# A nanobody against protein-ribulosamine 3-kinase

The surface this nanobody covers, on protein-ribulosamine 3-kinase from Sordariomycetidae, is a set of strands bearing hydrophobic side chains, bordered by a helix and by loops with charged residues. All structures here are predicted, and every effect on binding is a computed judgment of the modelled interface, not a measurement.

Target sequence: MSDYCNTYRIEVRLPDGSSQVFFEKEGSGEEGYGCVQSAWMSENATYEFIPEHVPRPVATGTYKSRPDKHFFLAEFVEMIEDDIPREESYMKALAALHSRSMGKSPTGKFGFPVNTRFGNIEQDNTWSESWEEFWTRQMRDFLDKEDAAHNGEPHEELERLRPLFFEKVLPRYLRPLESDGRSVTPCLIHADLWPGNVKYQSDGETVCVYDACAMWAHNEGACGR

Starting nanobody: QVQLQESGGGLVQAGGSLRLSCAASGSIDDINIMGWYRQAPGKQRELLASITSYDITKYADSVKDRFTISRDNAKNTVYLQINSLKPEDTAVYYCNSLDFSYDGPPPDYWGQGTQVTVSS

A model of the two together, with the target as the first chain:
């Protein structure tokens, strides 16, 4: 997913012949640290509300033997590799995440304590009291970073449409959510849910979700793309 | 070198409680997961509870209503409160630590165990 992190499976053989297995994500330098911190903070946040669906976070830090290497560890959850969960199954897990976290943002606002990462793209999670402000800022920041990643050569038609999108389209769809006595209450969202980040656990029934790039958002902001 | 020392075991009547302690001596790194195991005669060692350096706990289903793991980082000590004891809880109880401060396979440390005997 990210160019700045690698993942590993760590198996520890115990004296009784059994094994304890961990998942590790690690990266080097500033970009690796950002990737690791995004993972650590996101998995801890989701584990708090849906621990039955998220591998238990174990640790984060920098290796003493390799001081430029940063890591995040979680317990490994036994999963079924060849069976993609039905949408109903992982939507149930997301509904639990959203309902259990509703109204529990630590600041009461939209955002997150750190900028989380969607692939290689750092998300601007600066706290905002308005859903329209937060989502609009995030979308603009995402598009600016996509332009930079393509050497500043955007498609001409898309450049002509950006002002219309931000000036007319977005306010038309977002502003009513917080007008006429309506309000949006933040809940925690996974923000990167796709088939590669969800699997059935060994019971064939309970899903495991992982690799979140979490934030406090409107629950419909989590809907798949 | 880390040495783990369990204490607090003993003979107790059914329905009673004990608080087991696991004290670490020597240098112990801050990034670890500590656990409590038990082994009854003729049985395999089983994990009962574990706790991370960030106080994130997990319990075996068989004990989650009766046992509580906690840690005191200032004392480098992990505790297991064992309540409503039954004769089938009779076992040697072991403390364990996995150290994640170094790249590669994490070294594991074990104590010598403390005996818990529950009489009817």
């Amino acid at each position: 997913m990210s160019d700045y992190c690698n993942t590993y499976r760590i198996e520890v053989r115990l004296p009784d012949g059994s094994s304890q297995v961990f998942f590790e994500k690690e990266g080097s330098g500033e970009e690796g640290y950002g990737c690791v911190q995004s993972a650590w903070m996101s998995e801890n946040a989701t584990y708090e509300f849906i621990p039955e669906h998220v591998p238990r976070p174990v640790a984060t830090g920098t290796y003493k033997s390799r001081p430029d290497k940063h890591f995040f560890l979680a317990e490994f959850v036994e999963m079924i590799e060849d069976d993609i969960p039905r949408e109903e199954s992982y939507m149930k897990a997301l509904a639990a995440l959203h309902s259990r976290s509703m109204g529990k943002s630590p600041t009461g606002k939209f955002g997150f304590p750190v900028n989380t990462r969607f692939g290689n793209i750092e998300q601007d999670n600066t706290w905002s009291e308005s859903w329209e402000e937060f989502w609009t800022r995030q979308m603009r920041d995402f598009l600016d970073k996509e332009d930079a990643a393509h050497n500043g050569e955007p498609h001409e038609e898309l450049e002509r449409l950006r002002p219309l999108f931000f000036e007319k389209v977005l306010p038309r769809y977002l502003r009513p959510l917080e007008s006429d006595g309506r309000s949006v209450t933040p809940c925690l969202i996974h923000a990167d849910l796709w088939p590669g980040n969800v699997k059935y656990q060994s019971d064939g029934e309970t899903v495991c979700v992982y690799d979140a790039c979490a934030m406090w958002a409107h629950n419909e902001g989590a809907c798949g793309r | 070198q880390v040495q783990l020392q369990e204490s607090g075991g003993g003979l107790v009547q059914a329905g009673g409680s004990l608080r087991l302690s696991c004290a670490a001596s020597g240098s112990i790194d801050d990034i670890n997961i500590m656990g409590w195991y038990r082994q009854a005669p003729g049985k395999q060692r089983e994990l009962l509870a574990s706790i991370t350096s960030y106080d994130i706990t997990k319990y075996a289903d068989s004990v989650k209503d009766r046992f509580t793991i906690s840690r005191d980082n200032a004392k480098n000590t992990v505790y297991l409160q064992i309540n409503s004891l039954k004769p089938e809880d009779t076992a040697v109880y072991y403390c364990n630590s996995l150290d994640f401060s170094y790249d590669g396979p994490p070294p594991d440390y074990w104590g010598q165990g403390t005996q818990v005997t529950v009489s009817s």

Numbering is sequential along each chain, with no antibody scheme. Substitutions are always in the binder, and each trial is built on and compared with the running best.

## CDR2 and its neighbors

Trial 1 is S50→D + L98→I. Binder S50 hydrogen-bonds to target R56, while L98, in CDR3, rests against target F22. Predicted binding is improved, and this becomes the running best. D50 forms a salt bridge with R56, despite the like charge of target E75 nearby, and I98 reaches target V12 as well as F22. Charge pairing and broader hydrophobic contact may each help. Elsewhere, binder D29 loses its salt bridge to target K64.

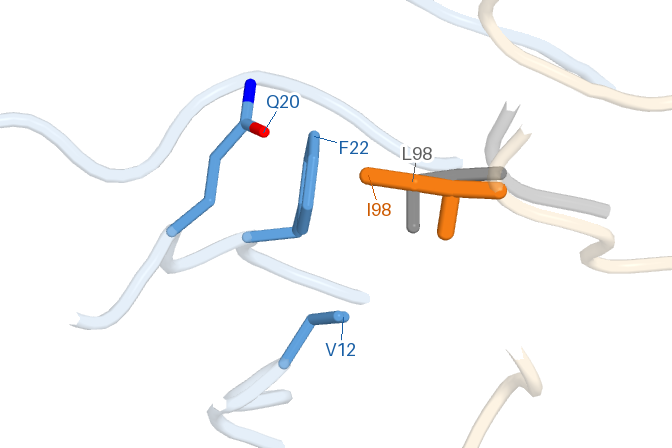
L98→I beside target V12, Q20 and F22, with the old side chain gray, the new one orange and target residues blue. Only one of the repeated predictions is pictured each time, with dashes for its possible hydrogen bonds; a bond that most other predictions lack is treated as absent in the text.

Trial 2 tries I31→R + I33→M + T52→L. Binder I31 lies against target F71, I33 against F22 and V58, and T52 against V58. The variant ranks far lower. The replacements keep those partners, and R31 adds a hydrogen bond to the backbone of target T62, but it also brings positive charge near target K64. Repulsion or crowding by the larger side chains could be responsible.

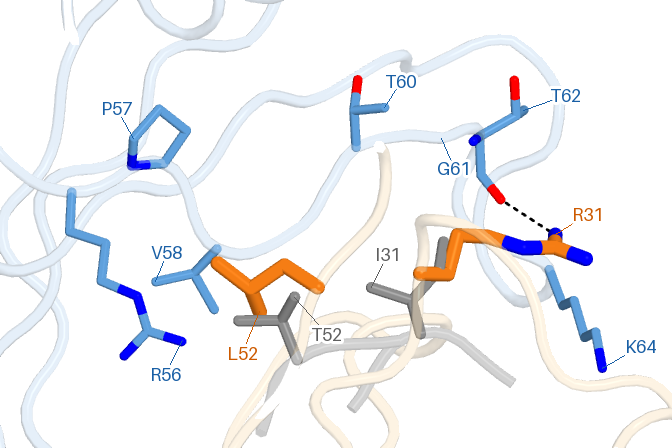
I31→R and T52→L with target R56, V58, T62 and K64.

Trial 3 combines S53→T + Y54→I + P106→I. Binder S53 has no steady partner, Y54 contacts target W40 and A59 and hydrogen-bonds to the T60 backbone, and P106 covers target I10 and V12. The set is predicted to impair binding severely. T53 grazes target V58, I54 keeps only W40, and I106 only V12. Contact thins in both CDR2 and CDR3, so the cause cannot be assigned to one position.

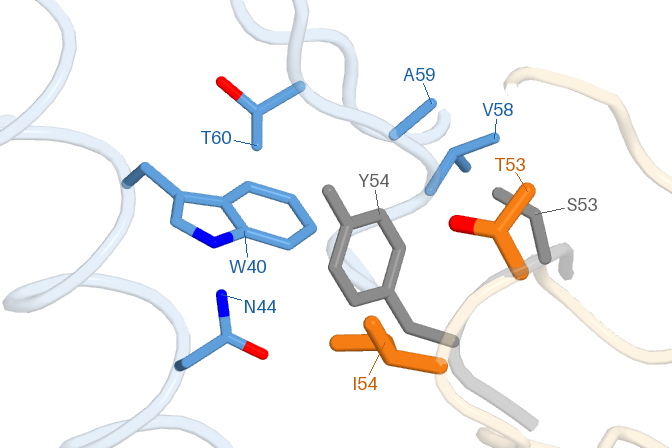
Y54→I and S53→T near target W40, V58, A59 and T60.

In trial 4, D50→G + T57→Q, the starting points are the salt bridge from binder D50 to target R56 and a faint contact from T57 to the same arginine. Predicted binding is sharply reduced. The model cannot place the variant reliably, so there are no new contacts to read. Loss of the salt bridge is a plausible cause.

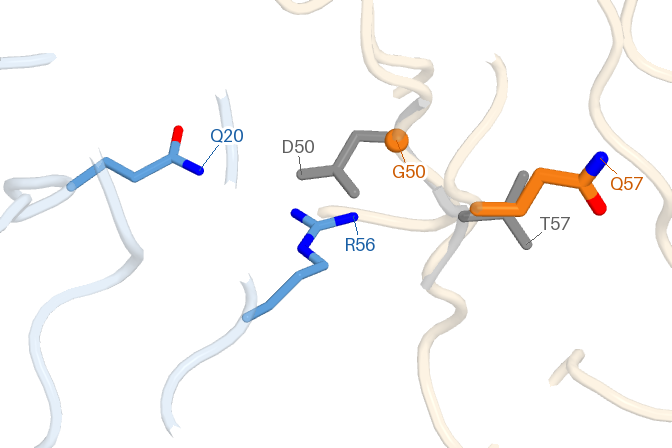
D50→G and T57→Q by target Q20 and R56, with the variant overlaid on the earlier pose.

## The K64 loop and the R56 patch

Trial 5 makes one substitution, S101→G. The binder's serine touches target K64 and shares a backbone-to-backbone hydrogen bond with it. Glycine is computed to be favorable and joins the running best. The backbone bond survives, and binder D29 regains its salt bridge to K64. Removing the side chain may give the lysine room to reach D29, or let CDR3 settle more easily.

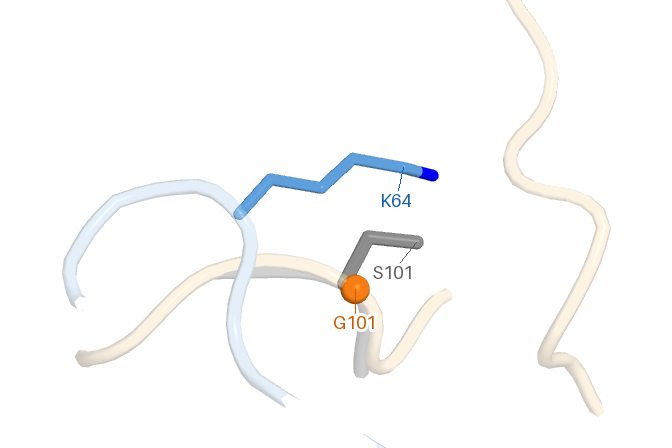
S101→G next to target K64.

Trial 6 is D30→S + D50→S. Binder D30 has no lasting contact, whereas D50 pairs with target R56. This design ranks lower. S30 is likewise unengaged, and S50 offers R56 a hydrogen bond in place of the salt bridge. That suggests the charge at position 50 matters, although a contribution from position 30 cannot be excluded.

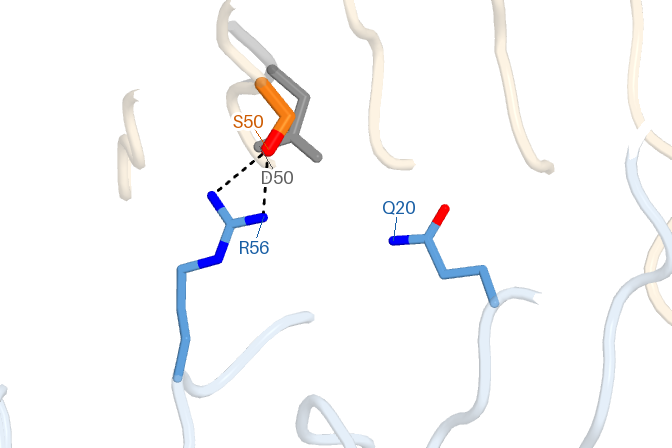
D50→S with target Q20 and R56.

## CDR3 and the strand surface

Trial 7 brings I28→T + T57→D + P106→V. Binder I28 has no steady partner, T57 brushes target Y47 and R56, and P106 sits on target I10 and V12. Together they are predicted to diminish binding greatly. T28 stays unengaged and D57 skims R56, but V106 loses both of proline's partners. Uncovering that hydrophobic patch is the likeliest cause.

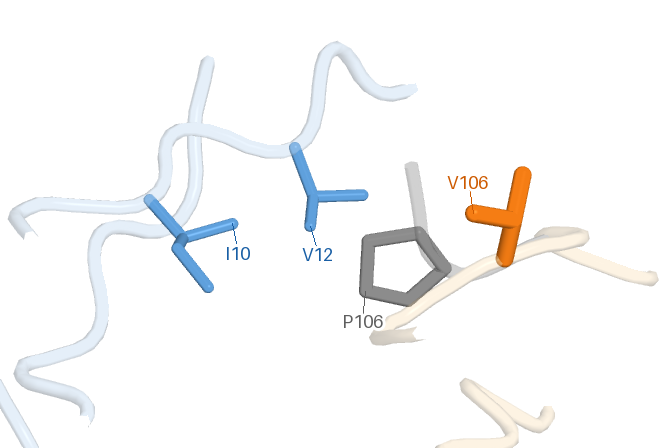
P106→V beside target I10 and V12.

Trial 8 tests I33→L + T52→V + Y102→R. In the running best, binder I33 lightly touches target R56, T52 meets V58, and Y102 lies along K64 and S65. The combination is computed to be strongly unfavorable. No dependable pose emerges, so contacts cannot explain the result, though an arginine beside target K64 might be repelled.

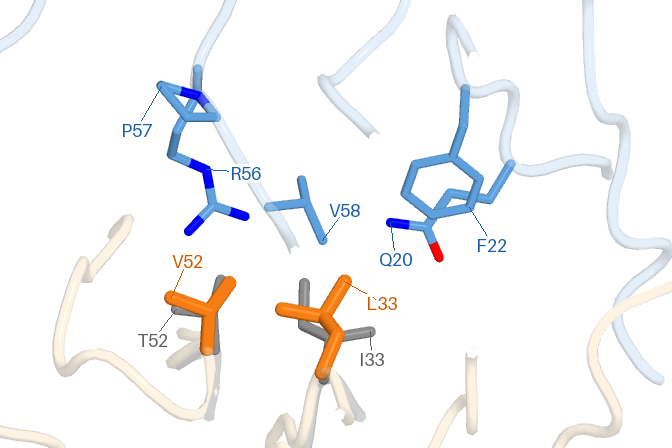
T52→V and I33→L near target F22, R56 and V58.

Trial 9 changes that tyrosine alone, Y102→L, at its contact with target K64 and S65. Predicted binding is reduced. Leucine only grazes target Y63, K64 and S65. The broad aromatic ring probably covers this loop better than a smaller, branched side chain can.

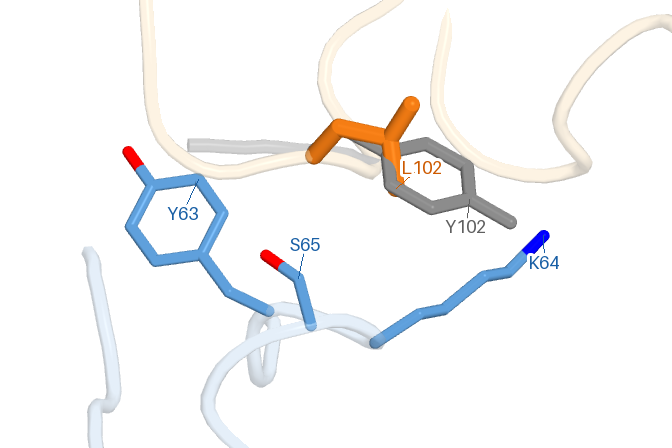
Y102→L alongside target Y63, K64 and S65.

Trial 10 is I31→V + I98→A + D103→K. Binder I31 contacts target F71, and I98 contacts V12, Q20 and F22. D103 lies against target Y63 and R66, forming a salt bridge with R66 and a backbone hydrogen bond to S65. The design ranks much lower. The binder adopts a different pose, with V31 and A98 unengaged and K103 against target Q37. Shrinking the hydrophobic side chains and reversing the charge beside R66 could each disfavor the earlier arrangement.

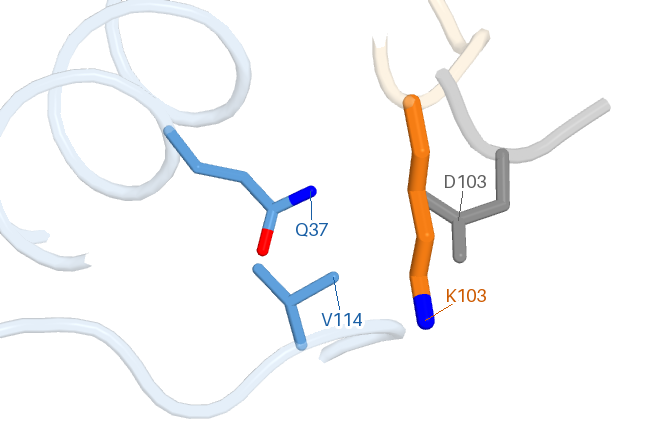
D103→K with target Q37 and V114, the old binder overlaid on the new pose.

## The edges of the interface

Trial 11 introduces Y54→V + D103→M + D108→M. Binder Y54 engages target W40, A59 and T60, D103 engages Y63, S65 and R66, and D108 touches V12. Predicted binding is essentially unchanged, and the running best stands. V54 retains W40, M103 lies against target Y63, R66 and K69, and M108 brushes target V12, R13 and L14. Binder S53 also gains a backbone hydrogen bond with target V58. New contacts may offset the lost ones, so neither Y54 nor the R66 salt bridge looks indispensable.

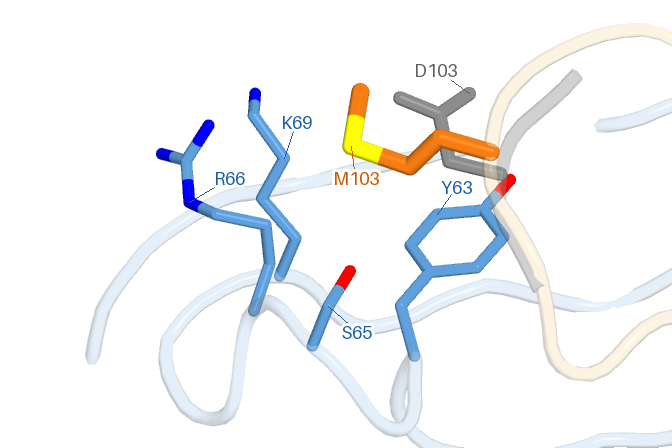
D103→M among target Y63, S65, R66 and K69.

Trial 12 pairs D50→G + I56→N. Binder D50 bridges to target R56, while binder I56 nestles against R56 and P57 and makes a backbone hydrogen bond to that arginine. The pair is predicted to impair binding heavily. As in trial 4, which also has G50, the model finds no trustworthy placement. That points to position 50, though glycine is never tested alone.

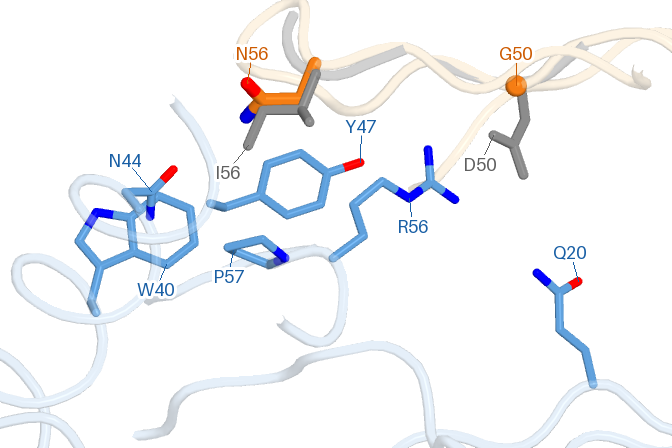
I56→N and D50→G near target Y47, R56 and P57, with the variant overlaid on the earlier pose.

Trial 13 is I28→T + T57→D + D108→Q. Binder I28 is unengaged, T57 skims target Y47 and R56, and D108 touches target V12. This set is predicted to boost binding, and all of it enters the running best. T28 and D57 contribute little contact, while Q108 hydrogen-bonds to the backbone of target R13. Its longer, neutral amide can donate a hydrogen bond, which may explain the gain, though it is not tested alone. Since T28 and D57 also appear in trial 7, P106→V now looks more clearly responsible for that drop.

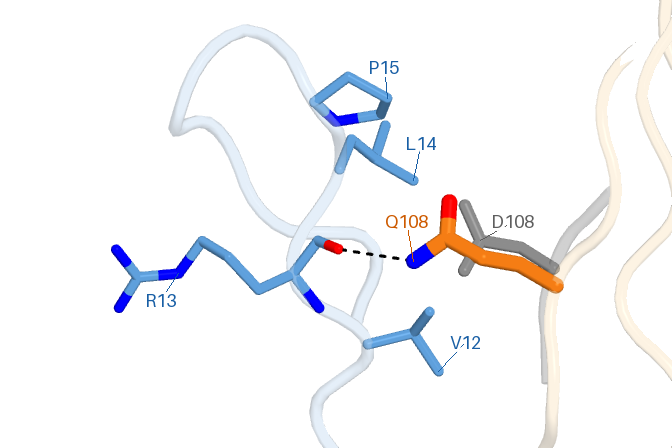
D108→Q beside target V12, R13, L14 and P15.

Trial 14 makes P106→K, replacing the proline that covers target I10 and V12. The design ranks about level, so proline stays. Lysine keeps both contacts, presumably through its hydrocarbon stem, and hydrogen-bonds to target Y63. Covering the patch seems to matter more than having a proline ring.

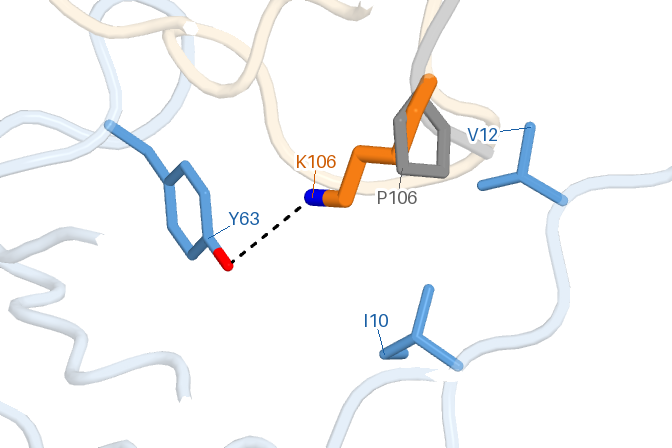
P106→K with target I10, V12 and Y63.

## The whole interface

The overall best is the design from trial 13, carrying I28→T + S50→D + T57→D + L98→I + S101→G + D108→Q. It ranks far higher than the start, and its interface is predicted with confidence.

Final nanobody: QVQLQESGGGLVQAGGSLRLSCAASGSTDDINIMGWYRQAPGKQRELLADITSYDIDKYADSVKDRFTISRDNAKNTVYLQINSLKPEDTAVYYCNSIDFGYDGPPPQYWGQGTQVTVSS

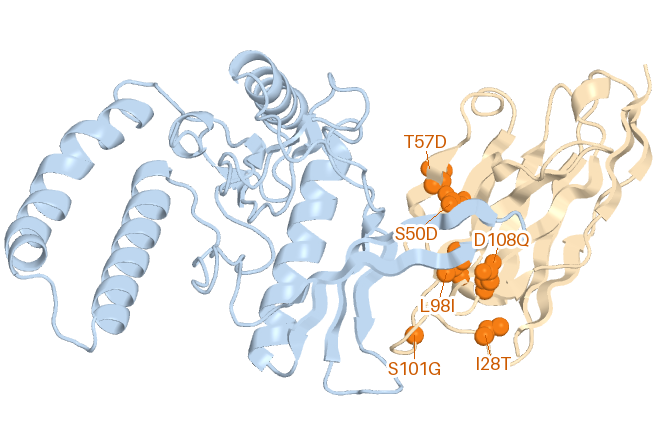
The final complex, with the target pale blue, the binder pale orange and side chains that differ from the start as orange spheres.

The predictions favor hydrophobic cover of the target's strands: binder I31 on F71, I98 on V12 and F22, and a side chain at 106 that reaches both I10 and V12. Binder F100, never varied, lies on target F22, V58, F71 and L73. Around this core, they favor aspartate at binder position 50 facing target R56, glycine at 101 and tyrosine at 102 along the K64 loop, and probably glutamine at 108 by the R13 backbone. Binder positions 54 and 103 appear more flexible.

They argue against leucine at 102 and, less certainly because other substitutions came along, against removing the charge at 50, shrinking 31 or 98, using valine or isoleucine at 106, and placing positive charge at 31, 102 or 103, near target K64 and R66.